# Mutating an antibody Fv against an SMI1/KNR4 family protein

Target, an SMI1/KNR4 family protein from Gemmata obscuriglobus: MAVQVSCPFGHRRAQGVQSLEEVETWLGRPLPEPYRSFLAGTAVSFLAANGRTLVYGRTAVMERNDTHESRAYCPGHLMIGDNSGGVALVLSLADGQVHSVGMGAMTPDCFEPVAQSFAAWQAAGFLCAE

Starting Fv, heavy chain (HC) then light chain (LC): VH: EVQLQESGAELMKPGASVKISCKATGYTYGDIFLEWIKQRPGHSLEWIGEIHLALSRGYYNEKVKGKVTFTADASSNTAYMQLSSLTSEDSAVYYCARLLRKNSYWGQGTTLTVSS VL: DIELTQSPATLSVTPGDSVSLSCRASQSILNRLHWYQQKSHESPRLLIKYVSESLSGIPSRFSGSGSGTDFTLSINSVETEDFGVYFCQQGFRFSPTFGGGTKLDIK

This is the structural model for those sequences.
Amino acid sequence: MAVQVSCPFGHRRAQGVQSLEEVETWLGRPLPEPYRSFLAGTAVSFLAANGRTLVYGRTAVMERNDTHESRAYCPGHLMIGDNSGGVALVLSLADGQVHSVGMGAMTPDCFEPVAQSFAAWQAAGFLCAE
Amino acid sequence: EVQLQESGAELMKPGASVKISCKATGYTYGDIFLEWIKQRPGHSLEWIGEIHLALSRGYYNEKVKGKVTFTADASSNTAYMQLSSLTSEDSAVYYCARLLRKNSYWGQGTTLTVSS
Amino acid sequence: DIELTQSPATLSVTPGDSVSLSCRASQSILNRLHWYQQKSHESPRLLIKYVSESLSGIPSRFSGSGSGTDFTLSINSVETEDFGVYFCQQGFRFSPTFGGGTKLDIK
């Protein structure tokens, strides 16, 4: 299993674990497939096998996007991961492409292409810039 | 209501190590990040880094490499910052925070005094 | 790293005066400039985000302006509760950085 991630956080209670419905209510729209199905199966963030990319689960995707105000300053895009070094991975809600961008400069003008779709990004092992 | 409660003031000798805690309550998210900010008297605020509590994974300012180690206890929503090889330049107030641009939340600060 | 230079270091004013605090970035940070207030013995609090967007509950006498490298926080008719230190902060690049602060003192 190429993307198996062991969960190091012990017996965390479900407090703060978001359901998929809570994420879609927060977003104000349905999540696009195949990302919706991925997020349905991913409650908690995990580190990709590349050792660099934190991939957001349901609990972090709301917090990270609110923290960086991505919905206000980069509408139509959703942070779905980061490299722990100031670079975010963003999903275009309109066309499903995945880009990278500096976390303090989340605008399409600063996007760098990473994958043509969420599925391609996942199949490539959740690559991040740098 | 989000609240961040830090551990109490510390008086330390040069060369020692110290561990400062920050307990988070009132979060509506389960998968949380907490940040650390240093403020020396008469100096700027300095972002030290942040920790992802569930994975105990630190995101560090390059300038603190080798000085600071982040750990966490996800079951108690508590983040820890350890400072090693203390010097007088480590004397500061240390805040844990969430620098959310919509809202910002700050702990009360932990005063660290390093004196010989 | 992006350096933020705040000037002046100290402003001594009488309540009722209007003041402007300067923050200059070492490179363009677009509009990713935020202002914090720290009163004596308190934690900092966010006043204005993205140059000019006031948070809820911030008095209307506070306003922000600027773009690129040059930013200003203005306080019209300073009140006694406004004395303290003001910091600018950039959120354009990882790691966030803060200016050195401007202390607003009573004359």
């Amino acid at each position: 299993m190429a993307v198996q991630v062991s969960c190091p956080f012990g017996h965390r209670r479900a407090q703060g674990v978001q359901s998929l419905e809570e994420v879609e209510t927060w977003l104000g729209r349905p999540l696009p497939e195949p990302y919706r199905s991925f997020l349905a199966g991913t409650a908690v963030s995990f580190l990709a096998a590349n050792g660099r990319t934190l991939v957001y689960g349901r609990t972090a995707v709301m917090e990270r996007n609110d923290t960086h105000e991505s919905r206000a300053y980069c509408p139509g895009h959703l942070m779905i991961g980061d490299n722990s070094g100031g670079v975010a991975l963003v999903l275009s809600l309109a066309d499903g492409q995945v880009h990278s961008v500096g976390m303090g400069a989340m605008t399409p003008d600063c996007f760098e292409p990473v994958a043509q779709s969420f599925a391609a990004w996942q199949a490539a092992g959740f690559l991040c810039a740098e | 209501e989000v609240q961040l409660q830090e551990s109490g003031a510390e008086l330390m000798k040069p060369g020692a190590s110290v561990k400062i805690s920050c307990k988070a309550t009132g979060y509506t998210y389960g998968d949380i990040f907490l940040e650390w900010i240093k403020q020396r008297p008469g100096h700027s605020l300095e972002w030290i880094g942040e920790i992802h509590l569930a994975l105990s994974r630190g995101y560090y300012n390059e300038k603190v490499k080798g000085k600071v180690t982040f750990t966490a206890d996800a079951s108690s929503n508590t983040a820890y910052m350890q400072l090693s090889s203390l010097t007088s330049e480590d004397s500061a107030v240390y805040y844990c925070a969430r620098l959310l641009r919509k809202n910002s939340y700050w702990g009360q600060g932990t005063t660290l005094t390093v004196s010989s | 790293d992006i350096e933020l230079t705040q000037s002046p270091a100290t402003l001594s004013v009488t309540p009722g005066d209007s003041v402007s605090l300067s923050c200059r970035a070492s490179q363009s940070i677009l509009n990713r400039l935020h202002w914090y207030q720290q009163k004596s013995h308190e934690s900092p609090r966010l006043l204005i985000k993205y140059v000019s967007e006031s948070l809820s509950g911030i008095p209307s006498r506070f306003s922000g302006s600027g773009s690129g490298t040059d930013f200003t926080l203005s306080i019209n008719s300073v009140e006694t509760e406004d004395f303290g230190v003001y910091f600018c902060q950039q959120g354009f690049r990882f790691s966030p950085t803060f200016g050195g602060g401007t202390k607003l003192d009573i004359k």

The site includes a helical stretch from T59 to Y73 and loops around S45, L54, S84 and G104. Binder residues are marked HC or LC and numbered sequentially along each chain; unmarked residues are the target's. All structures and binding effects here are computed, not measured. Each round mutates the parent sequence, meaning the best design so far.

## Round 1

HC F33 rests on L54 and R64, while HC R98 forms a salt bridge with E63. Where does HC F33W/R98K stand relative to the parent sequence?

Prediction: Ahead, so it becomes the parent. The pose shifts, and HC W33 adds Y56 and A60 to its contacts, while HC K98 keeps the bridge. The larger ring probably covers this patch more fully, though neither mutation is tested alone.

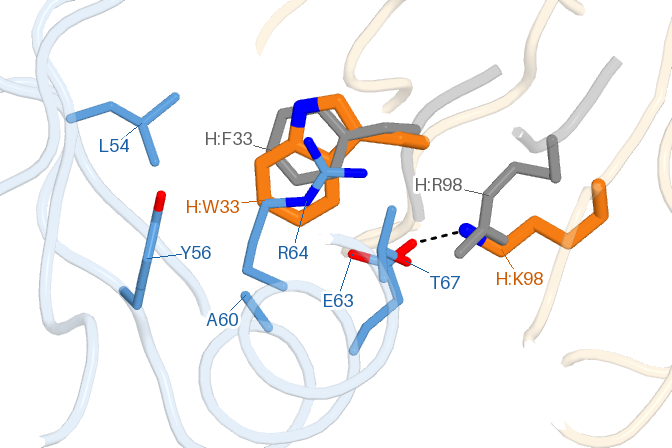
HC F33W/R98K beside L54, Y56, A60, E63 and R64, with old side chains gray, new ones orange and target residues blue. Each close-up shows one of several predicted models, with close polar atoms joined by dashes; some don't hold up in repeat predictions, and the text doesn't count them.

## Round 2

HC L55 packs against F46 and L54; LC G91 grazes E69 and Y73. Suppose HC L55I/LC G91D were present. Would binding be poorer?

Prediction: Yes, much poorer. The Fv shifts, HC I55 meets S45 instead, and LC R32 loses its salt bridge to E69, although LC K49 gains one. Isoleucine's early branch may fit badly, or the new aspartate may repel E69.

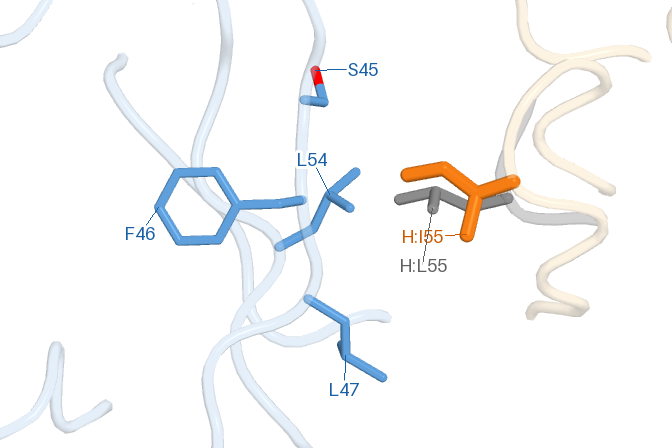
HC L55I near S45, F46, L47 and L54.

## Round 3

HC R57 lies on L47 and L54 and hydrogen-bonds to the G51 backbone. HC R101 touches E69, and LC G91 brushes E69 and Y73. Quick check on HC R57P/R101L/LC G91I: gain, loss or wash?

Prediction: A large loss, with no reliable pose to inspect. Proline cannot supply arginine's reach or hydrogen bonds, which makes it a plausible culprit among the three.

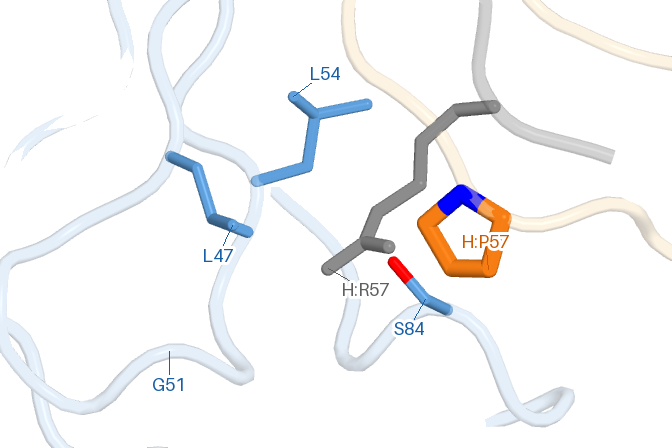
HC R57P near L47, G51, L54 and S84.

## Round 4

HC Y29 contacts T59, HC W33 spans L54, Y56, A60 and R64, and HC R101 touches E69. Does HC Y29T/W33F/R101L reduce binding?

Prediction: Yes, it does. In a shifted pose, HC F33 misses Y56 and A60, and the other two new residues make only glancing contact. Smaller side chains seem to leave the surface less well covered.

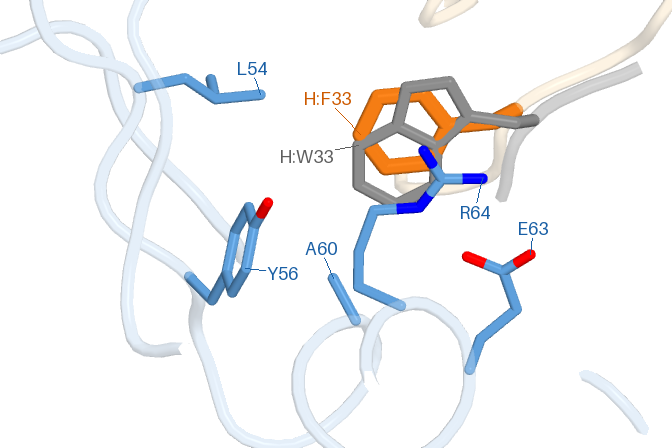
HC W33F near L54, Y56, A60, E63 and R64.

## Round 5

HC W33 covers its usual patch, HC L100 skims E63, and LC R93 hydrogen-bonds to the G104 backbone. How does HC W33F/L100G/LC R93N compare with the parent sequence?

Prediction: Far behind. The pose moves, Y56 and A60 are again lost, HC G100 has no steady contact, and LC N93 lacks the hydrogen bond. Glycine may also loosen CDR-H3, compounding the lost packing.

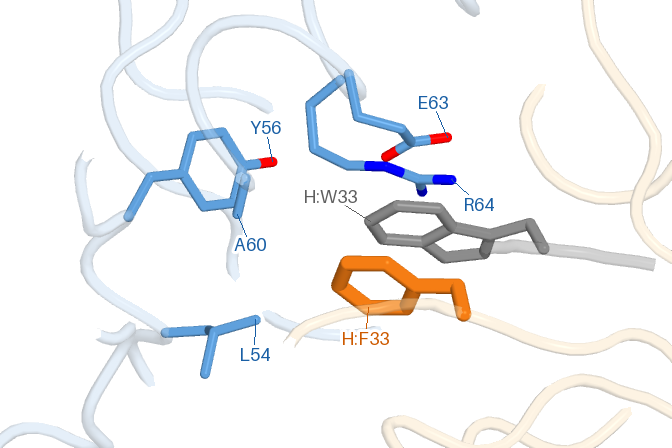
HC W33F with L54, Y56, A60, E63 and R64.

## Round 6

HC D31 hydrogen-bonds to S45, HC Y59 bonds to D82 and lies against S84, and LC F92 packs on Y73. With HC D31E/Y59K/LC F92S, would the Fv bind more weakly?

Prediction: Yes, far more weakly. The pose shifts. HC E31 keeps the S45 bonds, but HC K59 loses D82 despite its complementary charge, and LC S92 leaves Y73. Removing the two rings is the likelier cause.

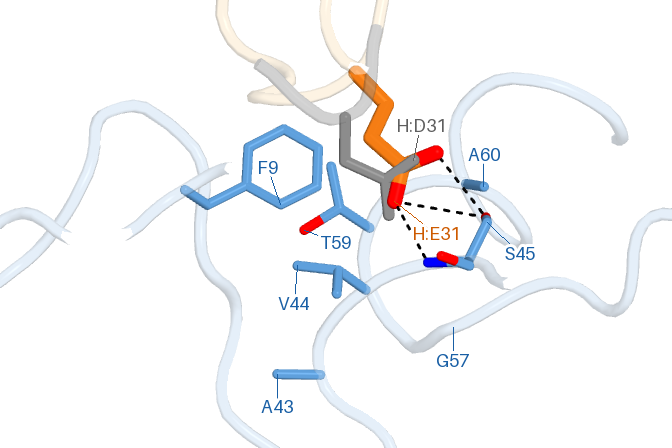
HC D31E near V44, S45, T59 and A60.

## Round 7

HC E50 makes a salt bridge with R64, and HC Y59 hydrogen-bonds to D82. Is HC E50L/Y59P a gain, a loss or a wash?

Prediction: A heavy loss, without a trustworthy pose. Neither replacement can make the original polar interaction, and proline may also distort the backbone.

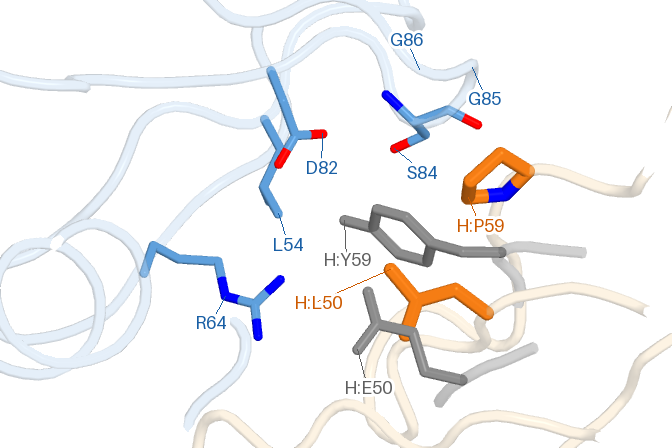
HC E50L/Y59P near R64, D82 and S84.

## Round 8

HC G30 and LC L33 have no steady target contact, and LC G91 only brushes E69 and Y73. Does HC G30T/LC L33V/G91I weaken binding?

Prediction: No, it strengthens it, and all three carry forward. The contacts do not explain why: the new residues touch nothing new, and LC R93 loses its G104 hydrogen bond. Replacing two glycines might steady the loops. LC G91I, also present in round 3, is evidently tolerable in this setting.

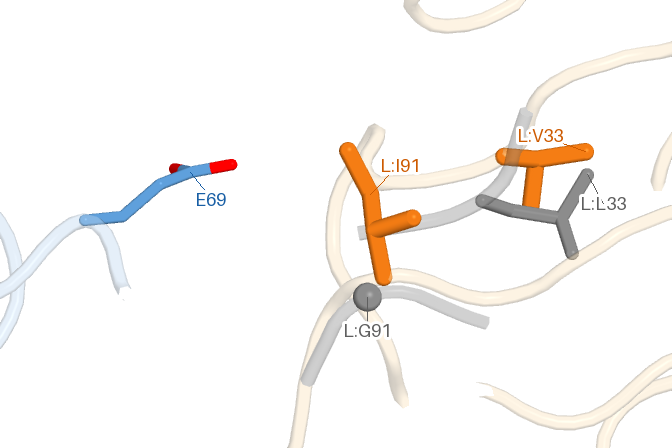
LC L33V/G91I shown with E69.

## Round 9

HC D31 hydrogen-bonds to the side chain and backbone of S45. HC R57 lies along L47 and bonds to S84 and the backbones of R52 and N83. Where does HC D31Y/R57L stand against the parent sequence?

Prediction: Far behind, and no dependable pose emerges. Tyrosine may crowd S45, while leucine's side chain cannot hydrogen-bond, so two polar anchors probably go at once.

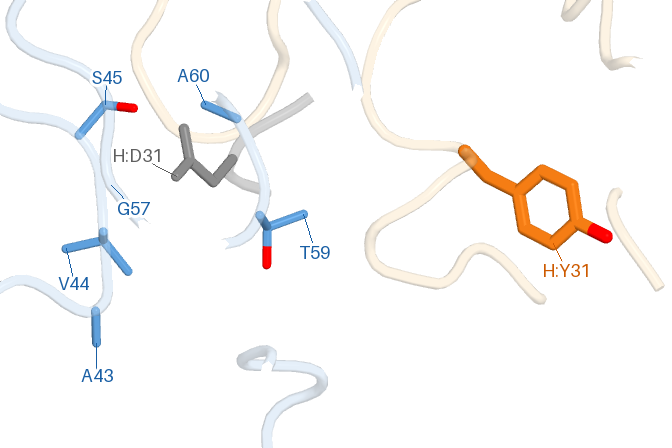
HC D31Y laid onto the parent's pose, near V44, S45, T59 and A60.

## Round 10

HC Y29 contacts G16 and T59, HC W33 covers the patch from L54 to R64, and HC Y59 bonds to D82. Suppose HC Y29N/W33Q/Y59L were present. Would binding suffer?

Prediction: Yes, severely. HC N29 and HC Q33 barely reach the target, and HC L59 keeps only S84. The HC E50 salt bridge and HC L55 packing also vanish, suggesting that these rings help seat their neighbours.

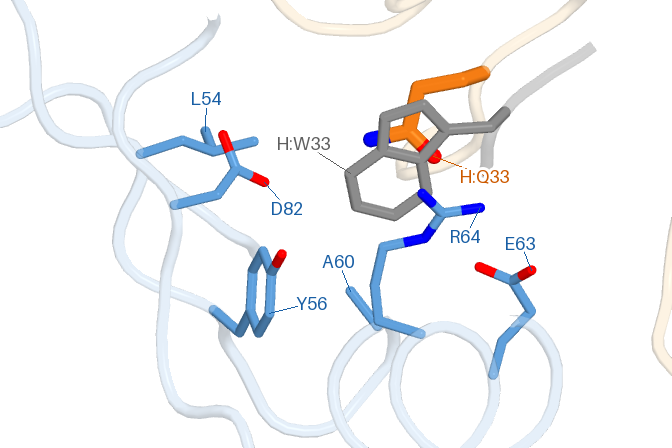
HC W33Q near L54, Y56, A60, E63 and R64.

## Round 11

HC L55 nestles against S45, F46 and L54, and LC F94 rests on H68. Quick check on HC L55G/LC F94Q: gain, loss or wash?

Prediction: A large loss, with the pose left uncertain. Each mutation removes a hydrophobic side chain from the interface, and either could be responsible.

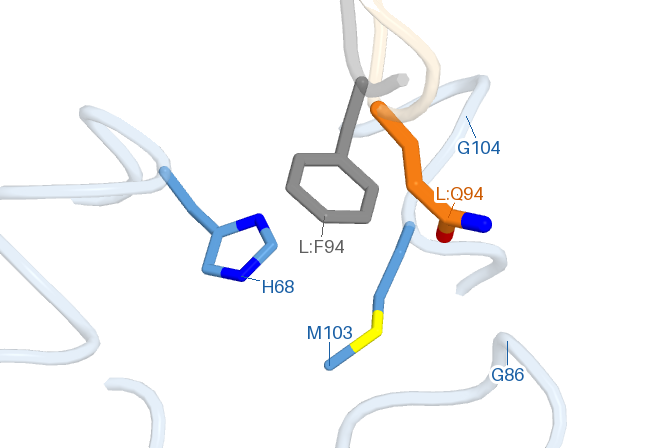
LC F94Q laid onto the parent's pose, near H68, G86, M103 and G104.

## Round 12

LC R93 now only grazes G104, while LC F94 still rests on H68. Does LC R93P/F94Y reduce binding?

Prediction: No, it increases it, and the pair joins the parent sequence. LC P93 packs against M103 and M106, its backbone hydrogen-bonding to H68, and LC Y94 settles on G86 and M103. Proline may hold CDR-L3 in a shape that presents both rings to the nonpolar methionines.

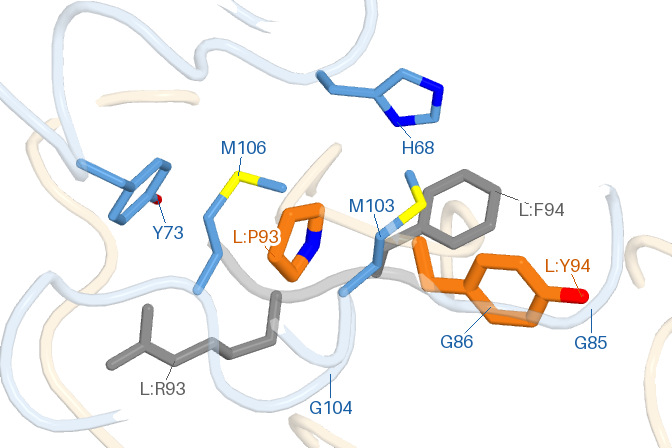
LC R93P/F94Y near H68, G86, M103 and M106.

## Round 13

HC W33 still contacts L54, Y56, A60 and R64, and HC K98 pairs with E63. Where does the reversion HC W33F/K98R stand relative to the parent sequence?

Prediction: Behind. HC F33 keeps only R64, and HC R98 makes no steady contact. This supports the round 1 pair without separating its members.

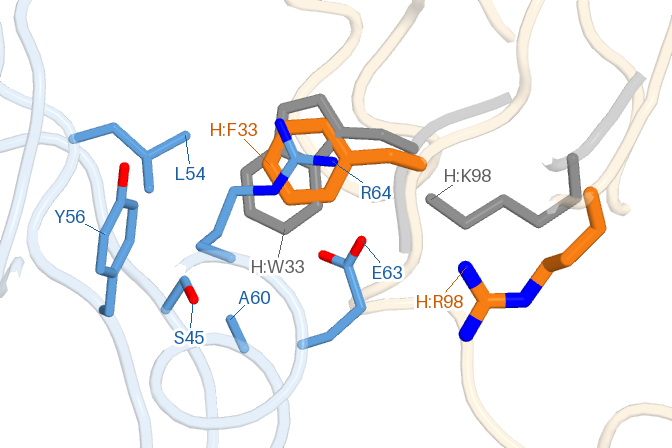
HC W33F/K98R near L54, Y56, A60, E63 and R64.

## Round 14

HC Y59 bonds to D82, HC L100 skims T67, and LC Y94 lies on G86 and M103. Would HC Y59L/L100D/LC Y94T make a poorer binder?

Prediction: Yes, a far poorer one. The pose shifts, both tyrosine replacements make only faint contact, and HC D100 has no steady partner. The HC K98 bridge to E63 breaks too. Lost ring packing and an added acid near E63 may both contribute.

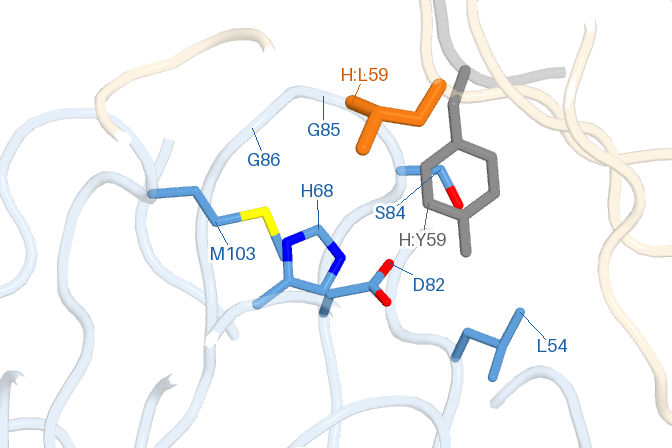
HC Y59L near H68, D82, S84 and G86.

## Round 15

HC L55 packs against F46 and L54, and LC F92 against Y73 and M106. Is HC L55M/LC F92A a gain, a loss or a wash?

Prediction: Roughly a wash, so the parent sequence stays. HC M55 keeps both contacts, as might be expected of a flexible hydrophobic side chain. LC A92 hardly touches the target, but a new backbone hydrogen bond from LC I91 to Y73 may compensate.

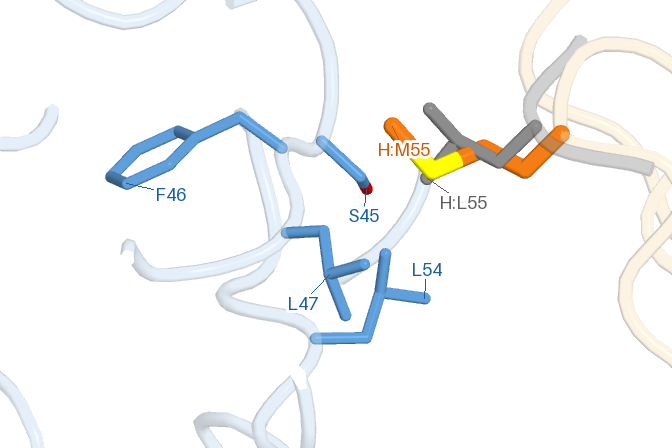
HC L55M near S45, F46, L47 and L54.

## Round 16

HC Y29 contacts G16 and T59, and LC Y50 hydrogen-bonds to E69. Does HC Y29F/LC Y50P reduce binding?

Prediction: No, binding roughly holds, and the parent sequence is retained. Neither new residue makes a steady contact, so the original contacts appear dispensable here.

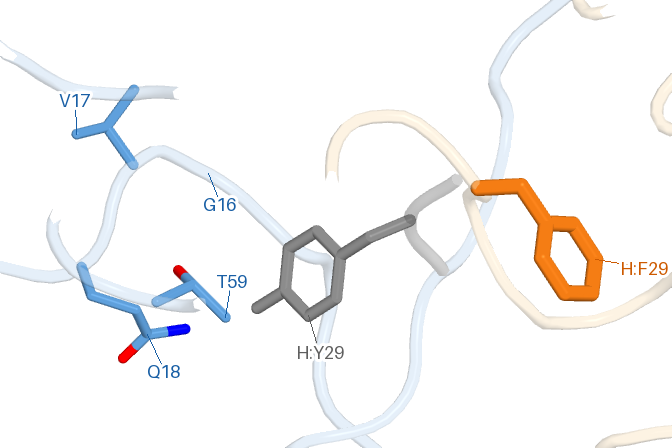
HC Y29F near G16, V17, Q18 and T59.

## The resulting design

The best design comes from round 12 and carries HC G30T/F33W/R98K and LC L33V/G91I/R93P/F94Y. It is predicted to bind far better than the start, with a confidently modelled interface.

Final Fv: VH: EVQLQESGAELMKPGASVKISCKATGYTYTDIWLEWIKQRPGHSLEWIGEIHLALSRGYYNEKVKGKVTFTADASSNTAYMQLSSLTSEDSAVYYCAKLLRKNSYWGQGTTLTVSS VL: DIELTQSPATLSVTPGDSVSLSCRASQSILNRVHWYQQKSHESPRLLIKYVSESLSGIPSRFSGSGSGTDFTLSINSVETEDFGVYFCQQIFPYSPTFGGGTKLDIK

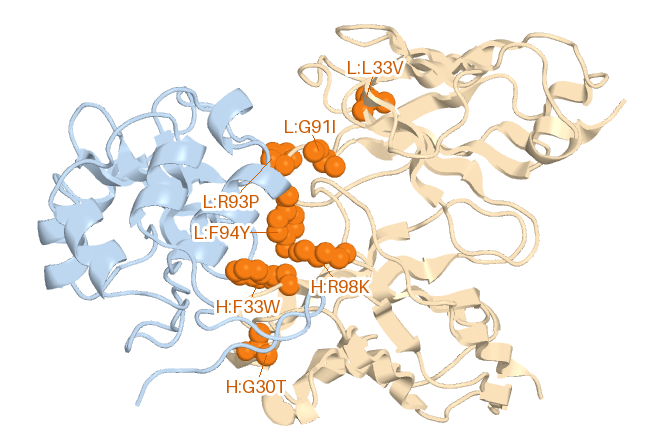
The final complex, with the target pale blue, the binder pale orange and side chains that differ from the start as orange spheres.

## What this target wants

Mutations always arrive in groups, so preferences at single positions are inferences. The predictions favor tryptophan at HC 33 to cover L54, Y56, A60 and R64, together with lysine at HC 98 for E63. They favor leucine or methionine at HC 55 against F46 and L54, and proline and tyrosine at LC 93 and 94 beside M103, M106 and G86.

Around this packing, the favored designs keep HC D31 for S45, HC E50 for R64, HC R57 for the backbone near R52 and for S84, and HC Y59 for D82. HC Y29, LC Y50 and LC F92 look more negotiable.

The predictions argue against shrinking HC W33, replacing HC Y59, putting glycine or isoleucine at HC 55, and trading the polar anchors for hydrophobic residues or proline.